The target is a protein containing a DUF1858 domain, and the sequence used here may represent only that domain. Its binding site combines helical surface with adjoining loops. The binder is a nanobody of 125 residues, numbered sequentially along the chain rather than by an antibody convention.

Target sequence: MPKITKDTTLAEILKYSEAEKILAKYNLPCLGCPFAKFEMENLKIGEVCKMYNIDLKNLLKELNKIYSK

Starting nanobody: QVQLVESGGGSVQAGGSLRLSCAASGTTSGIVHLGWFRQAPGKEREGVAALRLDLGRTYYADSVKGRFTVSLDNAKNTVYLQMNSLKPEDTALYYCAAYQLLRDPGGRLEDQVYWGQGTQVTVSA

Predicted structure:
């Protein structure tokens, strides 16, 4: 399985339902808002974390645990 | 605390053009997204075009790229949807929507979604 990096898109990450729970734990806004689809298709996780001051390093660690299974 | 009022809908023949307007009023600081959605009878509501204001980005559904243009007049707090080369498939109720994201004094993000009442666009063959 491909490793998640700062350049991985939200759309790729959200193919896995467990990833949505992890993103919600880190307080990503607009996961369920009407604009979410536009965001998912156009933003990389590194950009999202920068915009919302989210701990990218720990988020990537948790997400990559899902993909290692 | 945000009101959205759409206007500019109507009937037009295929190939024609319309310009929709959405005037925003109230407490508009912190709006991150502003854009247009549509719903045809018997179908799910879909995104049409949107602005990501803090990034200066625009988004379009594939079905409208090259035909529709979303824009903002900051002085009037009004977002527009210029619709060219209209097709019967564009027939729908068009809604303006806004996503507001505010940071409270404790640093927490607080969000709200606002919808307009909709304006009808009908494109005849």
């Amino acid at each position: 399985m491909p490793k998640i990096t700062k350049d991985t898109t939200l759309a790729e990450i959200l193919k896995y339902s467990e990833a949505e729970k992890i993103l919600a734990k880190y307080n990503l806004p607009c996961l369920g808002c009407p604009f979410a689809k536009f965001e998912m298709e156009n933003l990389k996780i590194g950009e999202v974390c920068k915009m919302y001051n989210i701990d990218l390093k720990n988020l990537l660690k948790e997400l990559n645990k899902i993909y290692s299974k | 605390q945000v009101q959205l009022v759409e206007s500019g809908g109507g009937s037009v023949q295929a190939g024609g053009s319309l310009r929709l307007s959405c005037a925003a009023s109230g407490t508009t600081s912190g709006i991150v997204h502003l854009g247009w959605f549509r719903q045809a009878p018997g179908k799910e509501r879909e995104g049409v075009a949107a602005l990501r204001l803090d990034l200066g980005r625009t988004y379009y559904a594939d079905s409208v790229k090259g035909r529709f243009t979303v824009s903002l007049d900051n002085a009037k707090n009004t977002v527009y949807l210029q619709m060219n080369s209209l097709k019967p498939e564009d027939t729908a109720l068009y809604y303006c929507a806004a996503y507001q994201l505010l940071r409270d004094p404790g640093g927490r993000l607080e969000d709200q979604v606002y919808w307009g009442q909709g304006t009808q666009v009908t494109v005849s063959a």

All structures and binding effects here are model predictions, and experiments might show otherwise.

Initially, the nanobody surrounds target Phe35 with His33 of CDR1, framework Phe37, Ala50 of CDR2, and Ala97 and Tyr99 of CDR3. CDR2 also meets the target's Glu39, Glu47 and Met51, while CDR3 lies along its loop from Pro29 to Pro34. Each candidate is made from, and compared with, the current lead, the best design up to that point.

The first candidate, R52N with D111E, is predicted to bind more tightly than the starting design, and becomes the current lead. In CDR2, Arg52 gives up a salt bridge with target Glu39 and a hydrogen bond to target Tyr52, leaving an asparagine that only grazes the target. In CDR3, the longer Glu111 packs against target Pro29 and hydrogen-bonds to the backbone of Cys30, which aspartate scarcely reaches. That reach plausibly helps, although the substitutions are not separated.

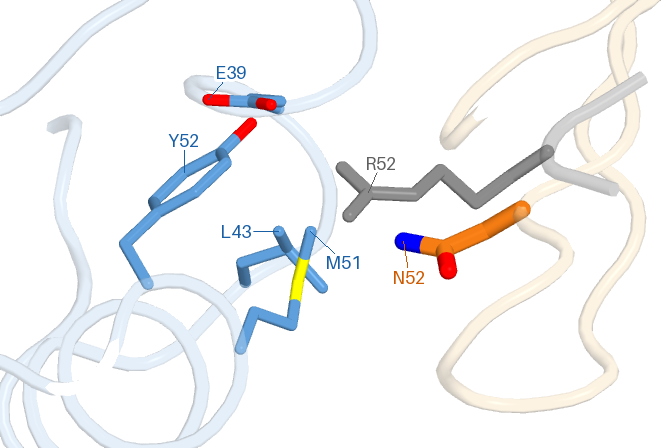
R52N beside target Glu39, Leu43, Met51 and Tyr52, with the old side chain gray, the new one orange and target residues blue. Only one of the repeated predictions is pictured each time, with dashes for its possible hydrogen bonds; a bond that most other predictions lack is treated as absent in the text.

Swapping in N52W, Y59N, A97V and E111N is predicted to leave a much weaker binder. Trp52 engages target Glu39, Leu43 and Met51, and Val97 still meets target Phe35. However, Asn59 abandons the tyrosine's packing on target Phe38 and Asn42, Asn111 loses the target loop, and binder His33 loses Glu39. The tryptophan's new contacts apparently cannot compensate.

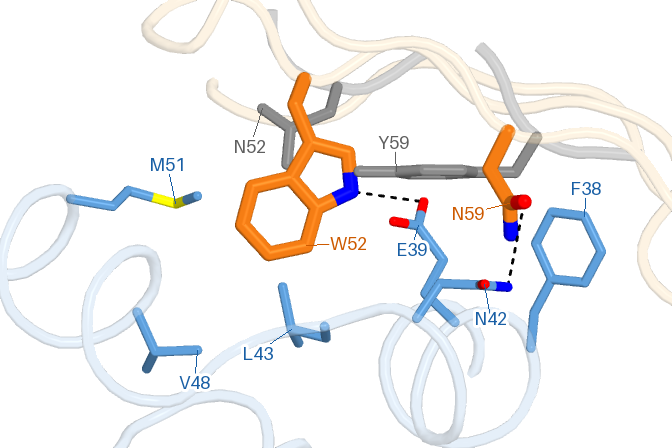
N52W and Y59N near target Phe38, Glu39, Asn42, Leu43 and Met51.

The E111L variant is dropped, with far poorer predicted binding. Leucine only brushes target Pro29 and cannot hydrogen-bond to the Cys30 backbone. This single substitution suggests that position 111 needs a polar group with sufficient reach.

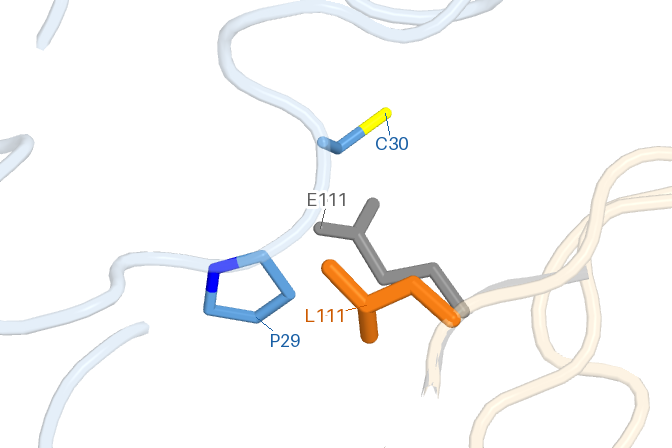
E111L beside target Pro29 and Cys30.

A candidate combining Y99L and V113W in CDR3 is predicted to bind less tightly than the current lead. Leu99 keeps the packing on target Cys30, Cys33 and Phe35 but lacks the tyrosine's hydrogen bond to the Cys30 backbone. Trp113 adds target Cys33 to the valine's contact with Pro34, yet this and new packing elsewhere appear insufficient.

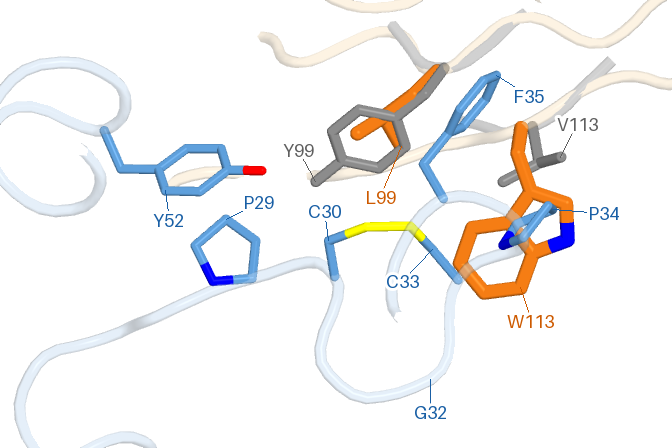
Y99L and V113W near target Cys30, Cys33, Pro34 and Phe35.

Introducing Y59Q, A97T, Y99W and V113I is expected to leave an about equally good binder, so the current lead stands. Gln59 preserves packing on target Phe38 and Asn42, and Thr97 on Phe35, which Ile113 now also reaches. Trp99 forfeits the backbone hydrogen bond but spreads onto target Pro29 and Tyr52, so broader packing may offset the loss.

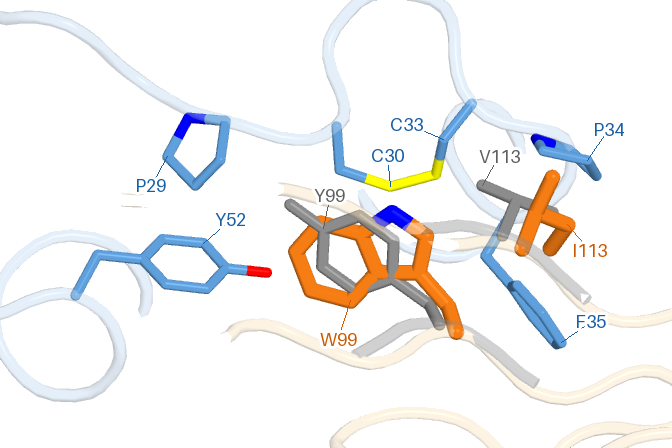
Y99W and V113I near target Pro29, Cys30, Pro34, Phe35 and Tyr52.

The variant carrying G35D, A50G, D54H and R57W is discarded, as its predicted binding is far worse. No reliable pose emerges, so only the former contacts offer clues. Aspartate at binder position 35 would put a charge beside target Phe35, and Gly50 would remove packing on Phe35 and Phe38. His54 replaces a residue resting on target Met51, and Trp57 cannot retain the salt bridge with target Glu47.

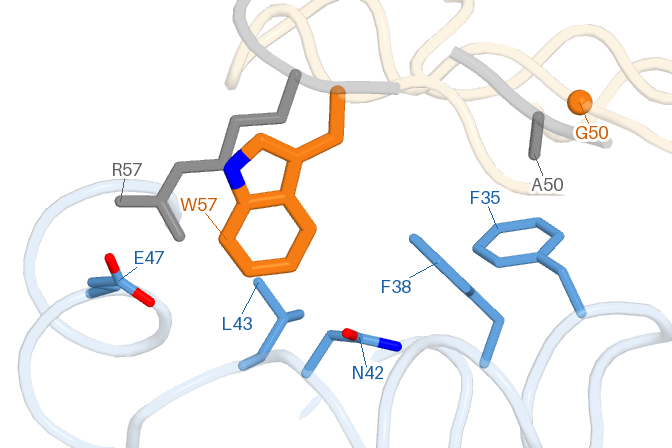
R57W and A50G near target Phe35, Phe38, Asn42 and Glu47.

Together, H33L and L55F are predicted to tighten binding, and both are carried forward. Leu33 keeps the histidine's packing on target Phe35 and Glu39, though not its hydrogen bond to Glu39. In CDR2, Leu55 packs only on target Met51, whereas Phe55 also covers Leu43, Glu47, Val48 and Tyr52, a largely nonpolar patch suited to an aromatic ring. Binder Asn52, Asp54 and Arg57 gain hydrogen bonds to target Glu39, Tyr52 and the Asn42 backbone, respectively, suggesting that the whole loop seats better.

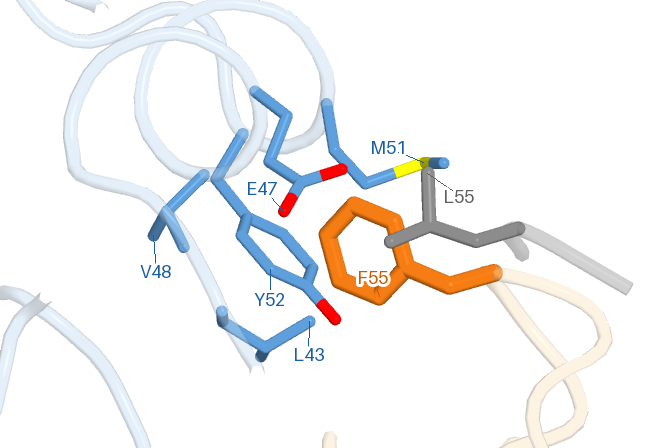
L55F among target Leu43, Glu47, Val48, Met51 and Tyr52.

Swapping in V113D is predicted to give a stronger binder, which becomes the current lead. Valine and aspartate both pack against target Pro34, so the contacts do not explain this preference.

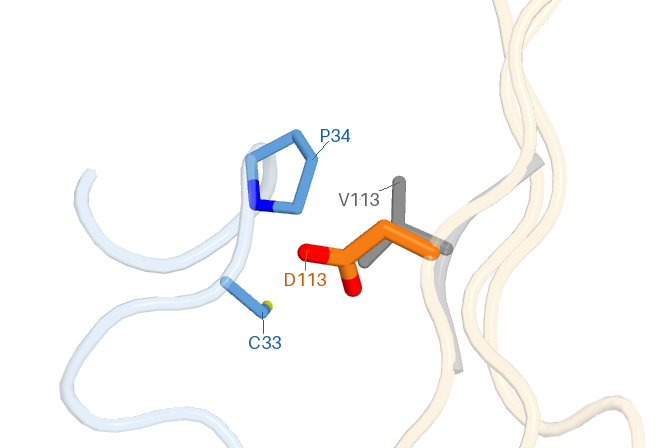
V113D beside target Cys33 and Pro34.

The candidate with L33N, L101Y, D104N and Q112N is kept, since it is expected to bind better. Asn33 restores a hydrogen bond to target Glu39 while retaining the packing there and on Phe35. In CDR3, Tyr101 keeps the leucine's contacts with target Pro29 and Tyr52 and adds a hydrogen bond to the Asn27 backbone. Nearby, binder Arg103 bonds to the backbone of target Tyr52, and Leu109 settles on target Asn27. Positions 104 and 112 make no lasting contact before or after, so the new polar bonds are the likelier explanation.

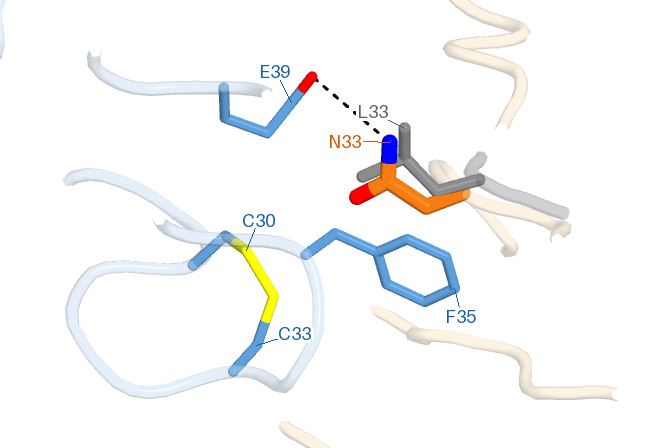
L33N near target Cys30, Cys33, Phe35 and Glu39.

The variant pairing Y101F with L109S is expected to bind less tightly than the current lead. Phe101 preserves the ring's packing but lacks the hydroxyl for bonding to the target's Asn27 backbone, and the small Ser109 loses its packing on that same residue. Either loss could loosen this edge of the interface.

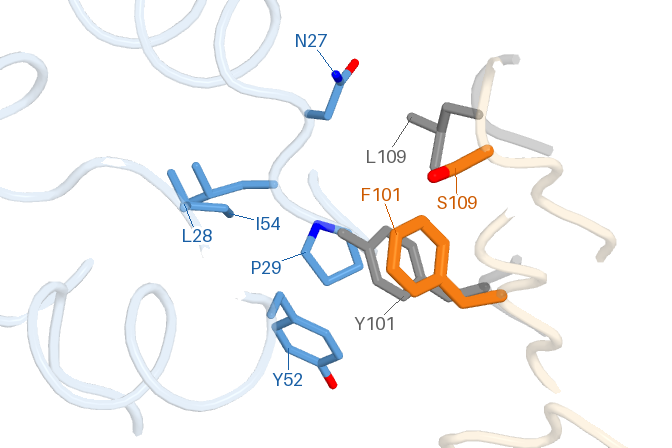
Y101F and L109S near target Asn27, Pro29 and Tyr52.

Introducing G35N and F55Y is expected to weaken binding greatly. The model finds no dependable pose. Asparagine may crowd target Phe35, which the binder's glycine just touches, or the hydroxyl of Tyr55 may fit poorly in the patch around target Val48 and Met51.

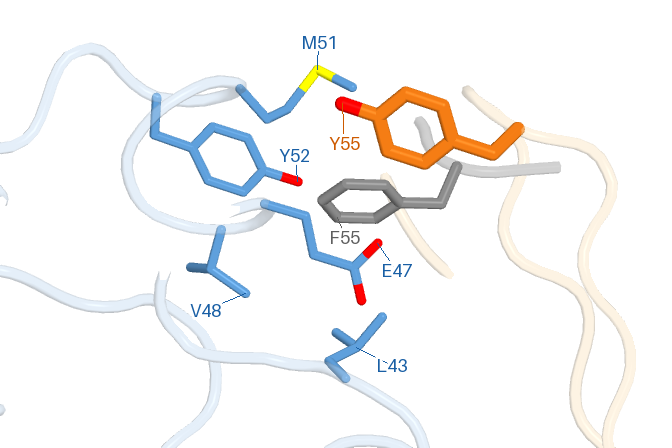
F55Y, overlaid on the earlier design's pose, among target Leu43, Glu47, Val48, Met51 and Tyr52.

The Y99F and D113V variant is set aside for poorer predicted binding. Phe99 retains the tyrosine's packing but not its hydrogen bond to the target's Cys30 backbone. Val113 still meets target Pro34, but it reverses an earlier favorable substitution, so the decline cannot be assigned to the missing hydroxyl.

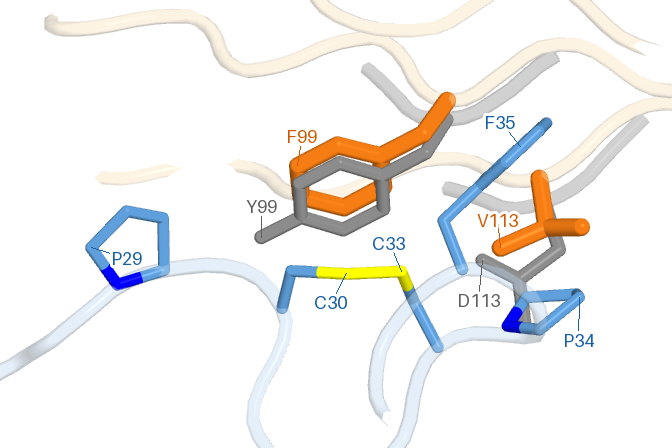
Y99F and D113V near target Pro29, Cys30, Pro34 and Phe35.

Combining Y99V with Y101V gives far looser computed binding. Val99 loses target Pro29 and Cys30, Val101 loses target Asn27 and Tyr52, and both backbone hydrogen bonds disappear. These short, branched side chains seem unable to span the surface that the tyrosines cover.

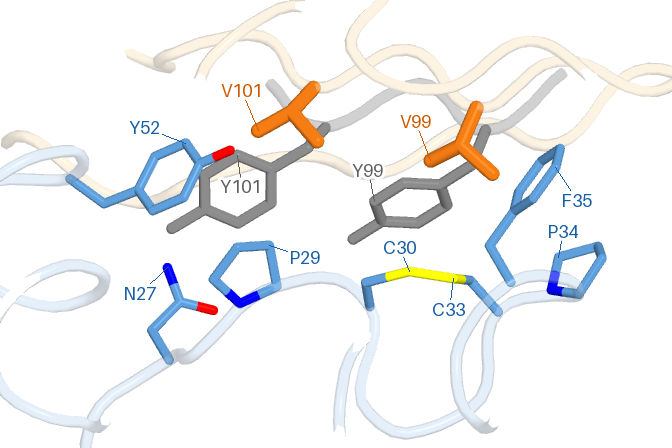
Y99V and Y101V near target Asn27, Pro29, Cys30, Phe35 and Tyr52.

Swapping in A98K and Y99L is predicted to leave a much weaker binder. No convincing pose is found. Leucine at position 99 has already proved compatible with a modelled complex, so suspicion falls on the long, charged Lys98, which replaces an alanine at the fringe of target Phe35.

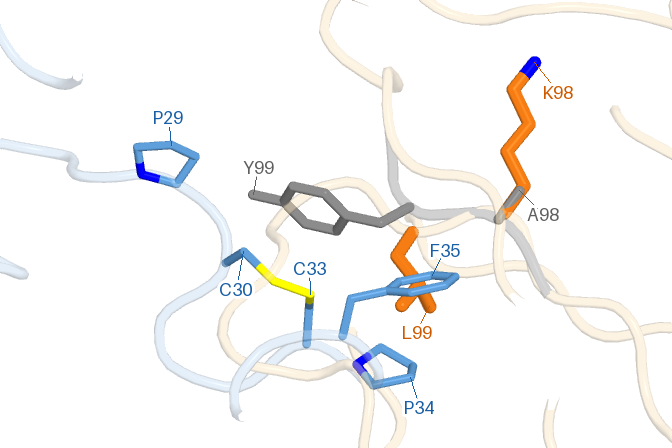
Y99L and A98K, overlaid on the earlier design's pose, near target Cys30, Cys33 and Phe35.

The variant with A50S, Y59A, Y99W and D113N is rejected, its computed binding being far worse. It too lacks a trustworthy pose. Ser50 would place a hydroxyl against target Phe35 and Phe38, while Ala59 would surrender packing on Phe38, Glu39 and Asn42 and a hydrogen bond to Glu39. Trp99 appeared earlier without net cost, and Asn113 removes a charge beside target Pro34, but no single cause can be identified.

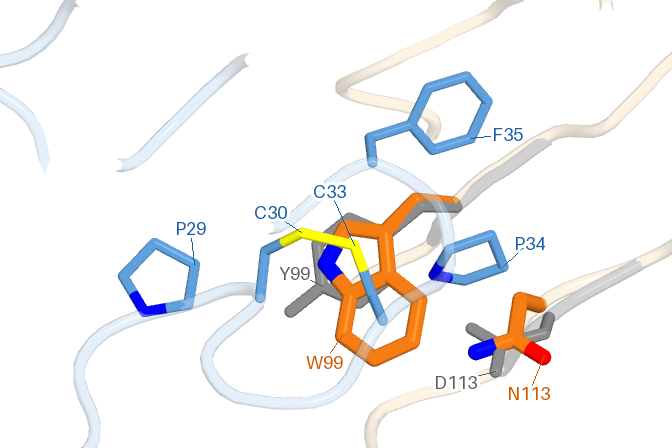
Y99W and D113N, overlaid on the earlier design's pose, near target Cys30, Pro34 and Phe35.

A candidate bearing L34M, F55G, Y101L and D113V is predicted to bind far less tightly than the current lead. Gly55 vacates the nonpolar patch, and neighboring Asp54 loses target Met51 and Tyr52, probably the heaviest cost. Leu101 also gives up the hydrogen bond to target Asn27. Binder Met34, like the leucine, hardly meets target Phe35, and Val113 remains on target Pro34.

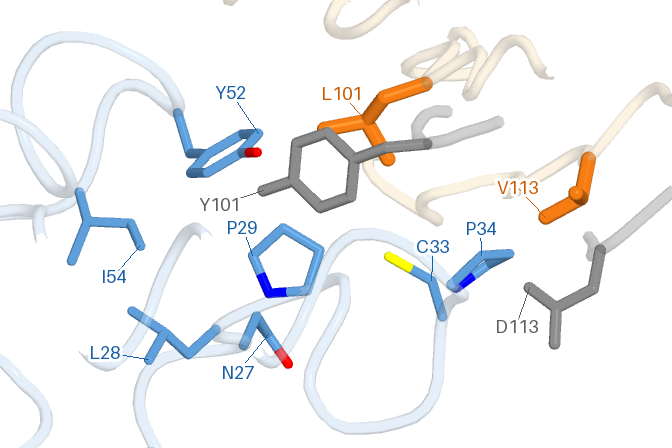
Y101L and D113V near target Asn27, Pro29, Pro34 and Tyr52.

Introducing Y99R and R103K is expected to give a much weaker binder. Arg99 forms a salt bridge with target Glu39 but loses Pro29 and the Cys30 hydrogen bond. Lys103 no longer bonds to the backbone of target Tyr52, and binder Tyr101 and Leu109 release target Asn27. The new charge pair seems poor compensation for this wider loosening of CDR3.

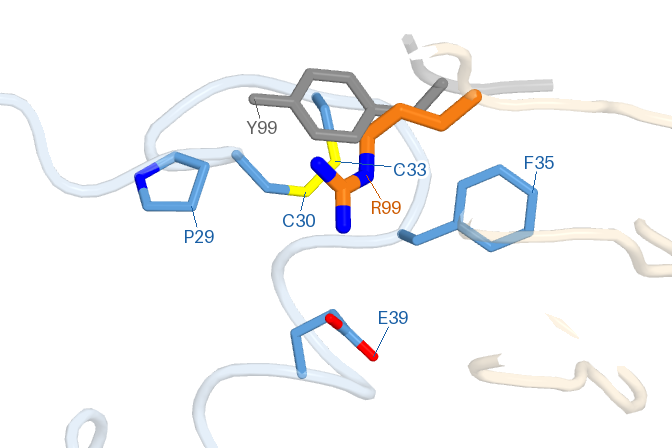
Y99R near target Pro29, Cys30, Phe35 and Glu39.

The best design overall carries H33N, R52N, L55F, L101Y, D104N, D111E, Q112N and V113D. It is predicted to bind far better than the starting nanobody, with a confidently modelled interface.

Final nanobody: QVQLVESGGGSVQAGGSLRLSCAASGTTSGIVNLGWFRQAPGKEREGVAALNLDFGRTYYADSVKGRFTVSLDNAKNTVYLQMNSLKPEDTALYYCAAYQYLRNPGGRLEENDYWGQGTQVTVSA

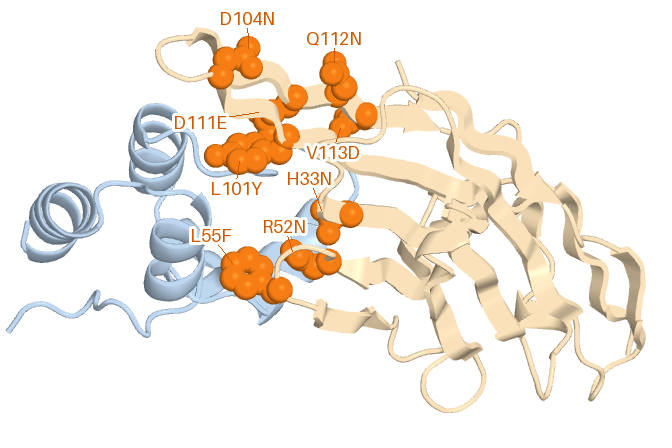
The final complex, with the target pale blue, the binder pale orange and side chains that differ from the start as orange spheres.

The predictions favor a binder that encloses target Phe35 and Pro34, using framework Phe37 and Trp115 together with small residues at positions 35, 50, 97 and 98. In CDR2, they favor phenylalanine at position 55 on the patch around target Met51, flanked by Asp54 bonding to target Tyr52 and Arg57 pairing with target Glu47. Target Glu39 is well served by neutral hydrogen-bonding partners, namely binder Asn33, Asn52 and Tyr59. In CDR3, the preferred side chains reach the target's backbone: Tyr99 and Glu111 at Cys30, Tyr101 at Asn27, and Arg103 at Tyr52. Aspartate is favored over valine at position 113, for reasons the contacts leave open.

The clearest substitution to avoid is leucine at position 111. Evidence from combined substitutions also argues against shrinking the aromatic residues at 55, 99 and 101, placing bulk or charge at binder positions 35 and 98, and trading established backbone hydrogen bonds for a new salt bridge.